# Antibody Fv variants against a Bacteroidia HTH protein

The target was a DNA binding HTH domain-containing protein from Bacteroidia.

Target sequence: MKYRTMNRKELAMELDISTSTLWRRMKKLDPVFLEHIKGHSLLLENEVKFIHENVEWRAKWEIGILDRK

Starting Fv, numbered sequentially along each chain: VH: QVQLQQSGPGLVKPSQTLSLTCGISGDSVNSLFVAWNWLRQSPSRGLEWLGRTYFLSGWLNDYAVSMKSRITINPDTSRNQFSLQLNSVTPEDTAVYYCARKPFWQSEDSPRALTVWGRGTLVTVSS VL: QSVLTQPPSASGTPGQRVTISCSGSSSNIGKQDVNWYQQVPGKPPKLLIYYDNRRASGVSDRFSGSKSGTSASLAISGLQSEDEADYYCEAYDVSTLSEVFGGGTKLTVL

All structures and binding outcomes here are computed predictions, and none was checked by experiment.

## Heavy-chain side chains near target D30 and F50

The first variant was heavy-chain F104M, in CDR-H3, where the phenylalanine lay against target D30, V32, F33 and F50. Computed binding went up sharply, and this became the running best. Methionine kept D30, V32 and F50 but left target F33, while heavy-chain S57, S107 and E108 lost their contacts. Fewer contacts did not explain the gain; perhaps a flexible hydrophobic chain fitted this patch better than a rigid ring.

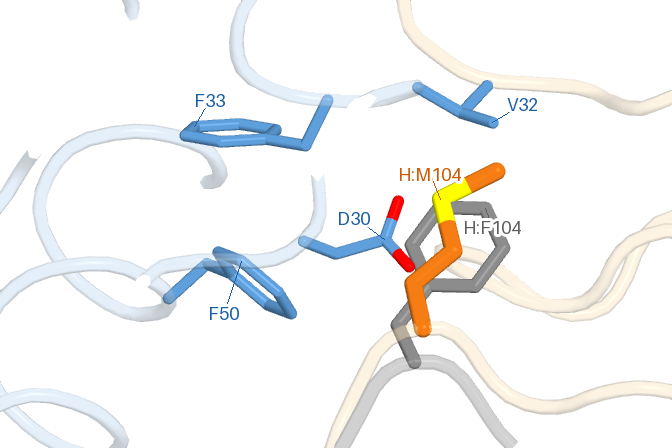
Heavy-chain F104M with target D30, V32, F33 and F50; in close-ups the old side chain is gray, the new one orange and the target blue. These views use one predicted model apiece and draw its polar contacts as dashes; the description keeps to bonds found in a majority of the models.

Next came heavy-chain A35F in CDR-H1 with light-chain Y92F in CDR-L3. The alanine had no consistent target contact, and the tyrosine touched target P31 and V32. The predicted effect was positive, and both swaps entered the running best. Heavy-chain F35 reached target D30 and V32, although heavy-chain M104 left V32, and light-chain F92 kept the tyrosine's partners. The added ring plausibly filled empty space, but neither swap was tested alone.

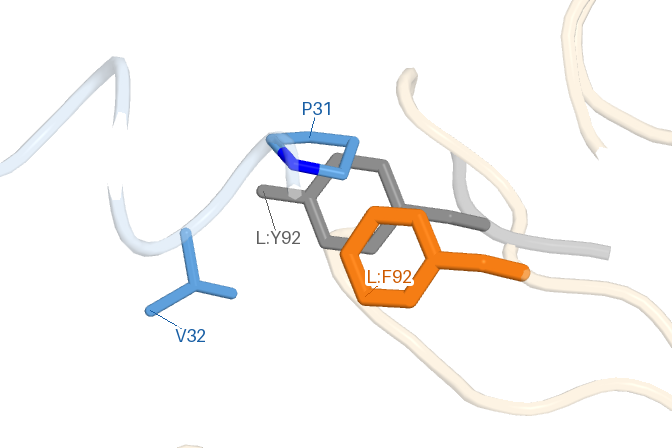
Light-chain Y92F beside target P31 and V32.

Heavy-chain F33I replaced a CDR-H1 ring that rested against target F33, N46, E47 and F50. The variant was predicted to bind much more weakly and was dropped. Isoleucine held no lasting contact, the binder shifted, and heavy-chain Q106 lost its backbone hydrogen bond to target N54. A shorter, branched side chain probably could not span the surface that the ring had covered.

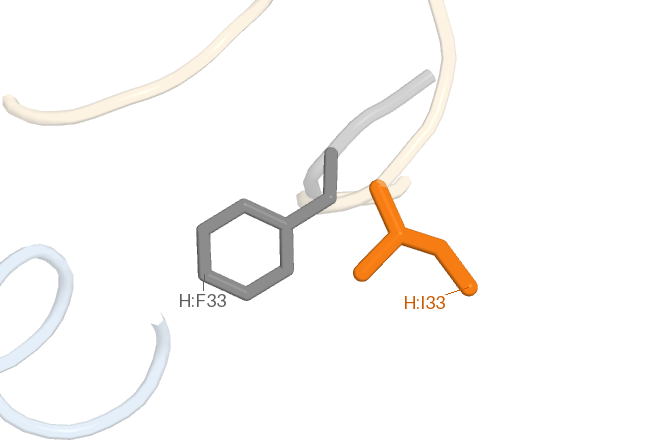
Heavy-chain F33I, with the old binder laid onto the new pose and no target residue near enough to draw.

## CDR-H3 and the light-chain loops

Heavy-chain S107T was paired with light-chain F92Y, a return to the starting residue. The serine only grazed target W57, and the phenylalanine touched target P31 and V32. This pair was predicted to stabilize the complex and became the running best. Heavy-chain T107 met target E53, and light-chain Y92 touched only P31. Nearby, heavy-chain W105 gained target K49 and E53, and heavy-chain E108 formed a hydrogen bond to target W57. Threonine's branching may have settled CDR-H3 against the helix, though the two swaps could not be separated.

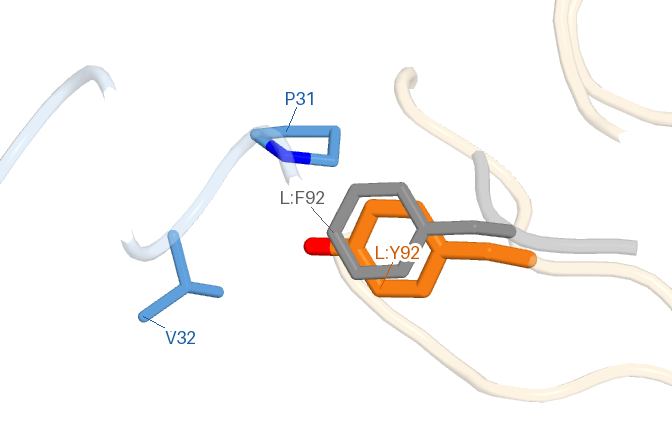
Light-chain F92Y with target P31 and V32.

Light-chain Y92I then removed the ring lying against target P31. It was inferior to the running best by the score and was not kept. Isoleucine still reached P31, but heavy-chain F33 traded target F33, N46 and E47 for K49. Aromatic rings often stack well on proline, and one here may have helped position the whole Fv.

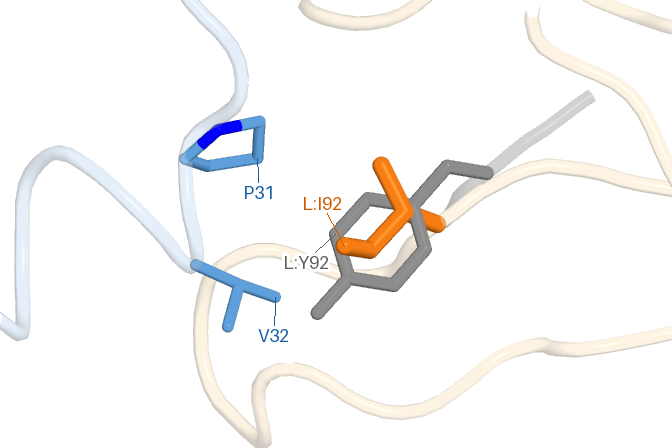
Light-chain Y92I next to target P31 and V32.

Another variant combined heavy-chain Q106E with light-chain V94I. The glutamine touched target W57 and hydrogen-bonded to target N54 through its backbone, while the valine had no regular partner. Computed binding went down steeply, so neither swap was retained. Glutamate formed a salt bridge with target R58 in place of both earlier contacts, and isoleucine only brushed target E35. Heavy-chain T107 also left target E53. The new charge pair apparently could not offset the disturbance to the loop.

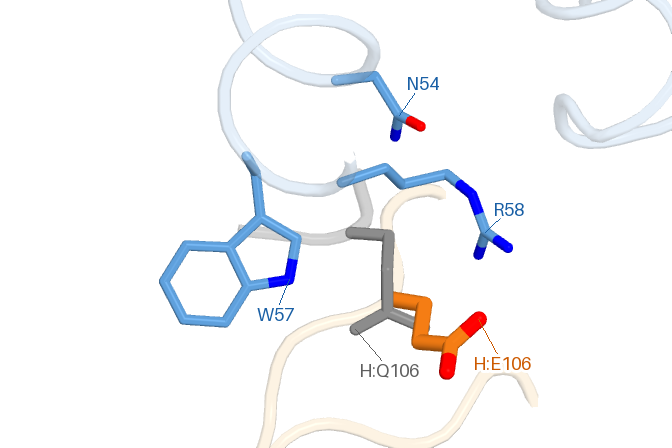
Heavy-chain Q106E among target N54, W57 and R58.

Heavy-chain R112Y was tried with light-chain N53R. The arginine lay against target D30 and formed a salt bridge with it, and the asparagine hydrogen-bonded to target W61. The predicted effect was negative, and the running best stood. Tyrosine kept contact with D30 through a hydrogen bond, and the new arginine touched W61 and formed a salt bridge with target D67. Heavy-chain E108 lost its hydrogen bond to target W57. Giving up the charge pair at D30 was one possible cost, but either swap could have been responsible.

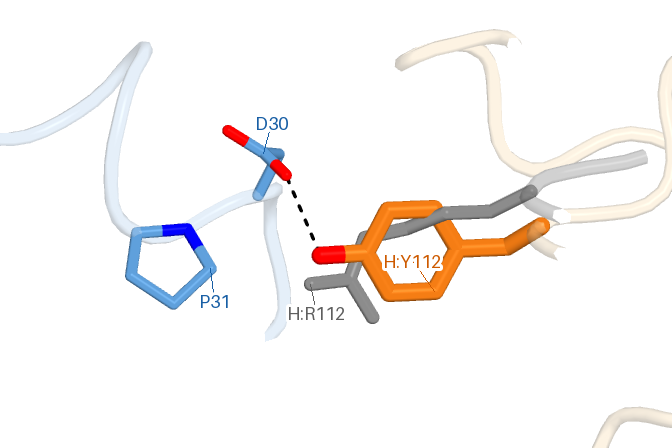
Heavy-chain R112Y near target D30 and P31.

Heavy-chain Q106E and light-chain Y92I were then combined, altering the residue at target N54 and W57 and the one at target P31. The variant was predicted to bind more weakly and was set aside. Glutamate kept W57 without the N54 bond, and isoleucine kept P31. The binder shifted, and heavy-chain F33 again traded its contacts for target K49. This resembled light-chain Y92I alone, suggesting that the missing ring contributed to the rearrangement.

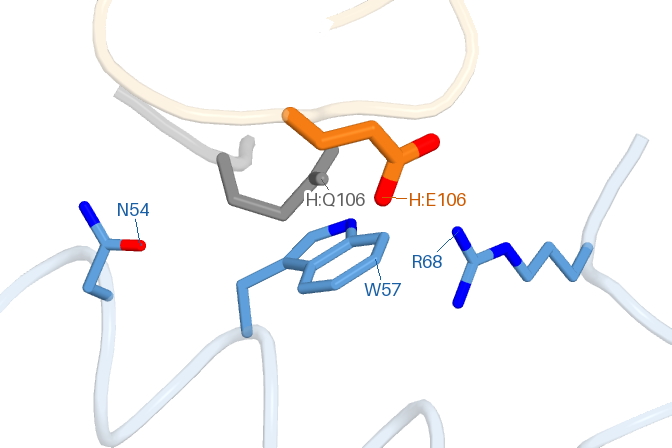
Heavy-chain Q106E with target N54, W57 and R68.

## Around target W57

Heavy-chain S57G, in CDR-H2, came with heavy-chain E108K. The serine had only a faint contact with target H36, and the glutamate hydrogen-bonded to target W57. Together they were predicted to destabilize the complex greatly, and both were discarded. Glycine had no stable contact, lysine merely skimmed W57, and heavy-chain W105 and T107 lost target K49 and E53, respectively. Lysine cannot accept a hydrogen bond from tryptophan as glutamate can, which may have mattered, although glycine could also have loosened CDR-H2.

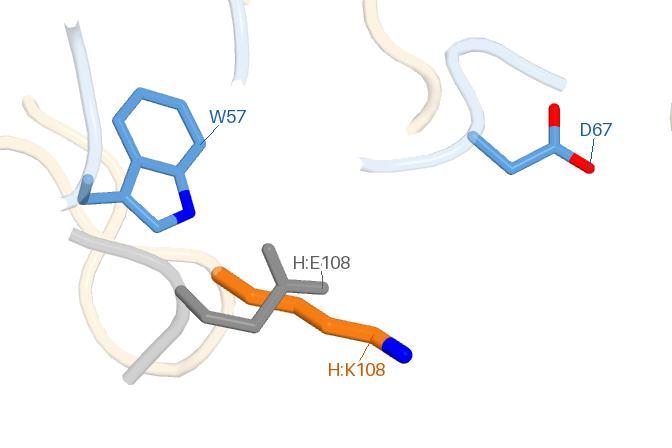
Heavy-chain E108K with target W57 and D67.

Heavy-chain Q106E was next made alone, replacing the glutamine that contacted target N54 and W57. The predicted effect was strongly negative, leaving the running best in place. Glutamate still touched W57, but the backbone bond to N54 was gone, and heavy-chain F33 lost target F33 and E47. This swap was thus enough to cause a large predicted loss. Because the bond involved the backbone, the side chain probably acted indirectly, by changing how the loop sat.

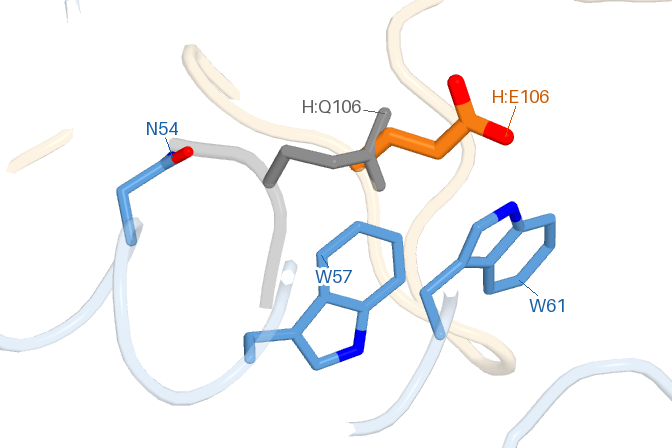
Heavy-chain Q106E alongside target N54, W57 and W61.

Heavy-chain Q106Y put an aromatic ring at the same site by target N54 and W57. It was far inferior by the score and was also dropped. Tyrosine touched W57, but the N54 bond disappeared again, along with the contact between heavy-chain T107 and target E53. Since a neutral ring also fared poorly, charge alone seemed an unlikely explanation. Every variant at this position had lost the backbone bond, which pointed to glutamine supporting the loop's placement.

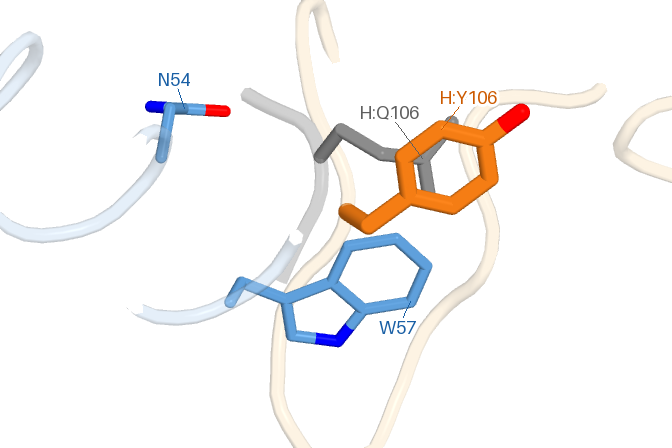
Heavy-chain Q106Y beside target N54 and W57.

Light-chain Y51L changed a CDR-L2 tyrosine that lay against target W57, R58 and W61 and hydrogen-bonded to R58. Computed binding went down, and the tyrosine stayed. Leucine kept both tryptophans but lost R58 entirely, and neighbouring light-chain Y50 and N53 lost W57 and W61, respectively. Hydrophobic bulk alone seemed insufficient at a site where tyrosine offered both a flat ring and a hydroxyl.

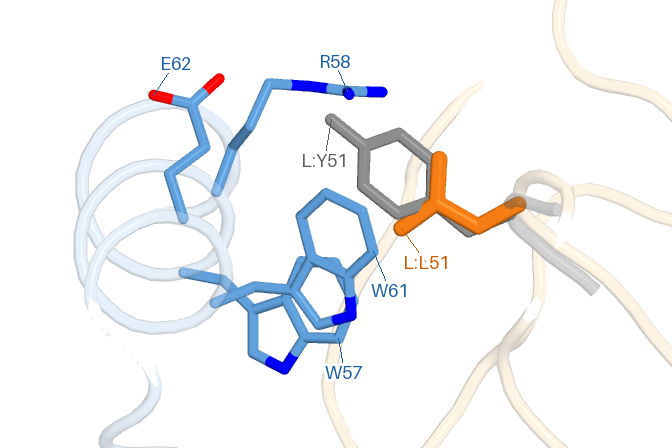
Light-chain Y51L with target W57, R58, W61 and E62.

## CDR-H1, CDR-H2 and CDR-L2

Heavy-chain S57D replaced the serine at the edge of target H36. Computed binding was essentially unchanged, and the swap was not carried forward. Aspartate made equally marginal contact with H36, suggesting a peripheral position that tolerated the charge without benefiting from it.

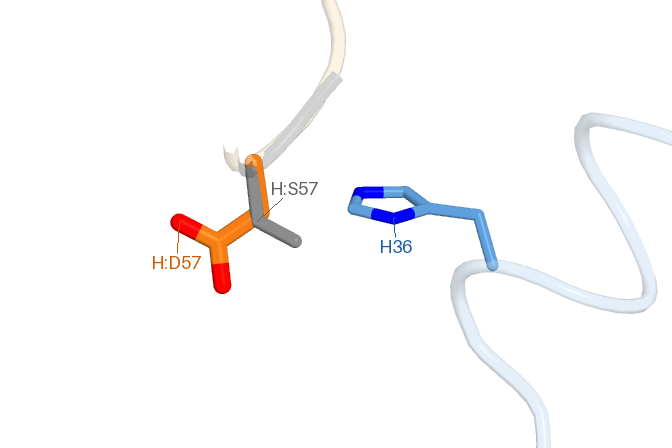
Heavy-chain S57D near target H36.

Heavy-chain F33K was combined with light-chain Y51F. The phenylalanine covered target F33, N46, E47 and F50, while the tyrosine met target W57, R58 and W61. The pair was predicted to bind far more weakly and was abandoned. The complex could not be modelled reliably, so no new contacts could be assigned. Losing the heavy-chain ring, as with F33I, may have been costly, but the missing light-chain hydroxyl could also have contributed.

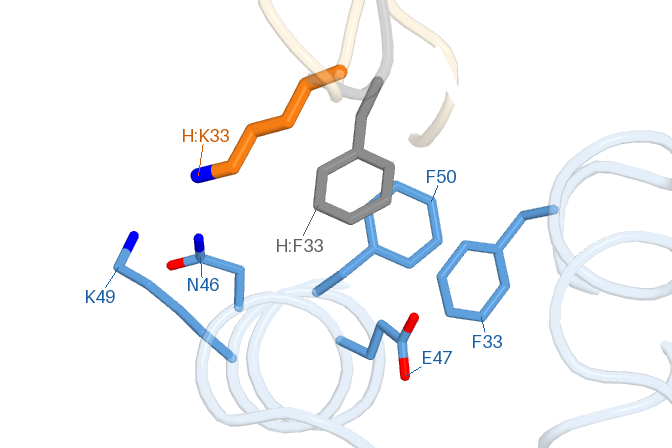
Heavy-chain F33K, laid onto the earlier design's pose, with target F33, N46, E47, K49 and F50.

Heavy-chain L32F and light-chain Y51W enlarged two side chains, the leucine touching target N46 and the tyrosine at target W57, R58 and W61. Computed binding went down by a wide margin, and the running best held. Both new rings kept the same partners, but the hydrogen bond to R58 was lost, and heavy-chain W105, T107 and E108 lost their contacts with target K49 and E53 and the hydrogen bond to W57, respectively. Extra bulk may have displaced CDR-H3, though neither swap could be singled out.

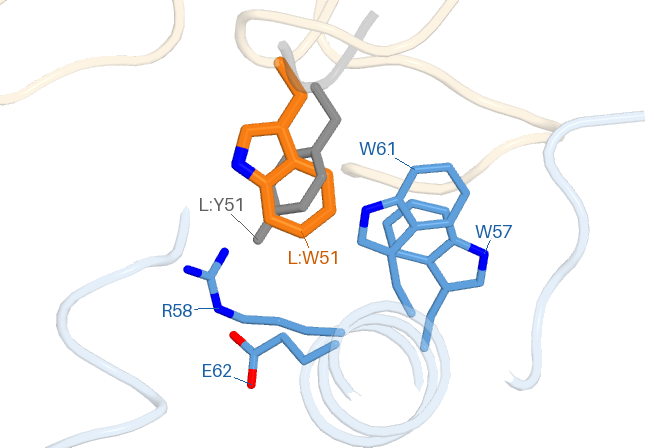
Light-chain Y51W against target W57, R58, W61 and E62.

Heavy-chain E108L with light-chain Y51W replaced the residues that hydrogen-bonded to target W57 and R58, respectively. This variant was predicted to destabilize the complex and was not adopted. Leucine found no lasting partner, tryptophan touched only target W61, and the binder shifted, with heavy-chain F33 losing target F33, N46 and E47. The two lost hydrogen bonds may have helped hold the binder's orientation.

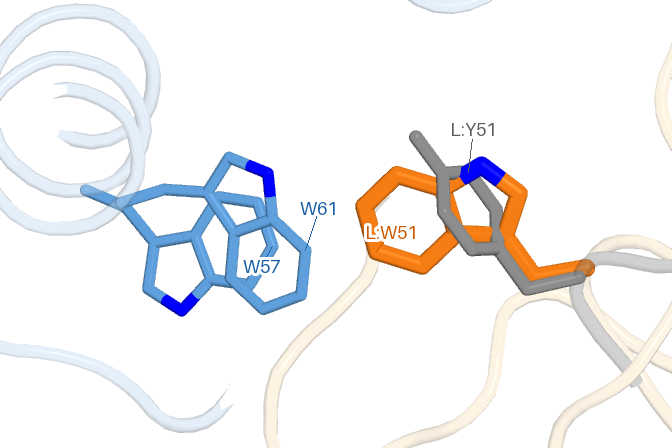
Light-chain Y51W with target W57 and W61, the old binder laid onto the new pose.

## The whole interface

The best design carried heavy-chain A35F, F104M and S107T, with the light chain back at its starting sequence. It was predicted to bind much more tightly than the start, with a confidently modelled interface.

Final sequence: VH: QVQLQQSGPGLVKPSQTLSLTCGISGDSVNSLFVFWNWLRQSPSRGLEWLGRTYFLSGWLNDYAVSMKSRITINPDTSRNQFSLQLNSVTPEDTAVYYCARKPMWQTEDSPRALTVWGRGTLVTVSS VL: QSVLTQPPSASGTPGQRVTISCSGSSSNIGKQDVNWYQQVPGKPPKLLIYYDNRRASGVSDRFSGSKSGTSASLAISGLQSEDEADYYCEAYDVSTLSEVFGGGTKLTVL

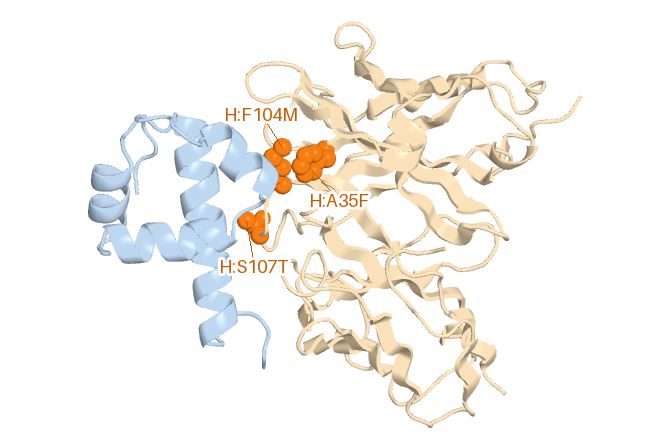
The final complex, with the target pale blue, the binder pale orange and side chains that differ from the start as orange spheres.

The predictions favored hydrophobic and aromatic cover of the target's P31, V32, F33 and F50. That meant phenylalanine at heavy-chain 33, a flexible methionine at heavy-chain 104 and an aromatic ring at light-chain 92. Heavy-chain F35 and T107 were also favored, though each arrived in a pair, and heavy-chain W105 lay along target K49, F50 and E53.

Elsewhere, the predictions favored well-placed polar partners: heavy-chain Q106 with its backbone bond to target N54, and light-chain Y51 with its ring on the target tryptophans and its hydrogen bond to R58. Paired swaps gave weaker support for keeping heavy-chain E108 at target W57, heavy-chain R112 at D30 and light-chain N53 at W61.

The predictions argued against aliphatic replacements for heavy-chain F33 or light-chain Y51 and Y92, against glutamate or tyrosine at heavy-chain 106, and against gaining a salt bridge at the expense of existing contacts.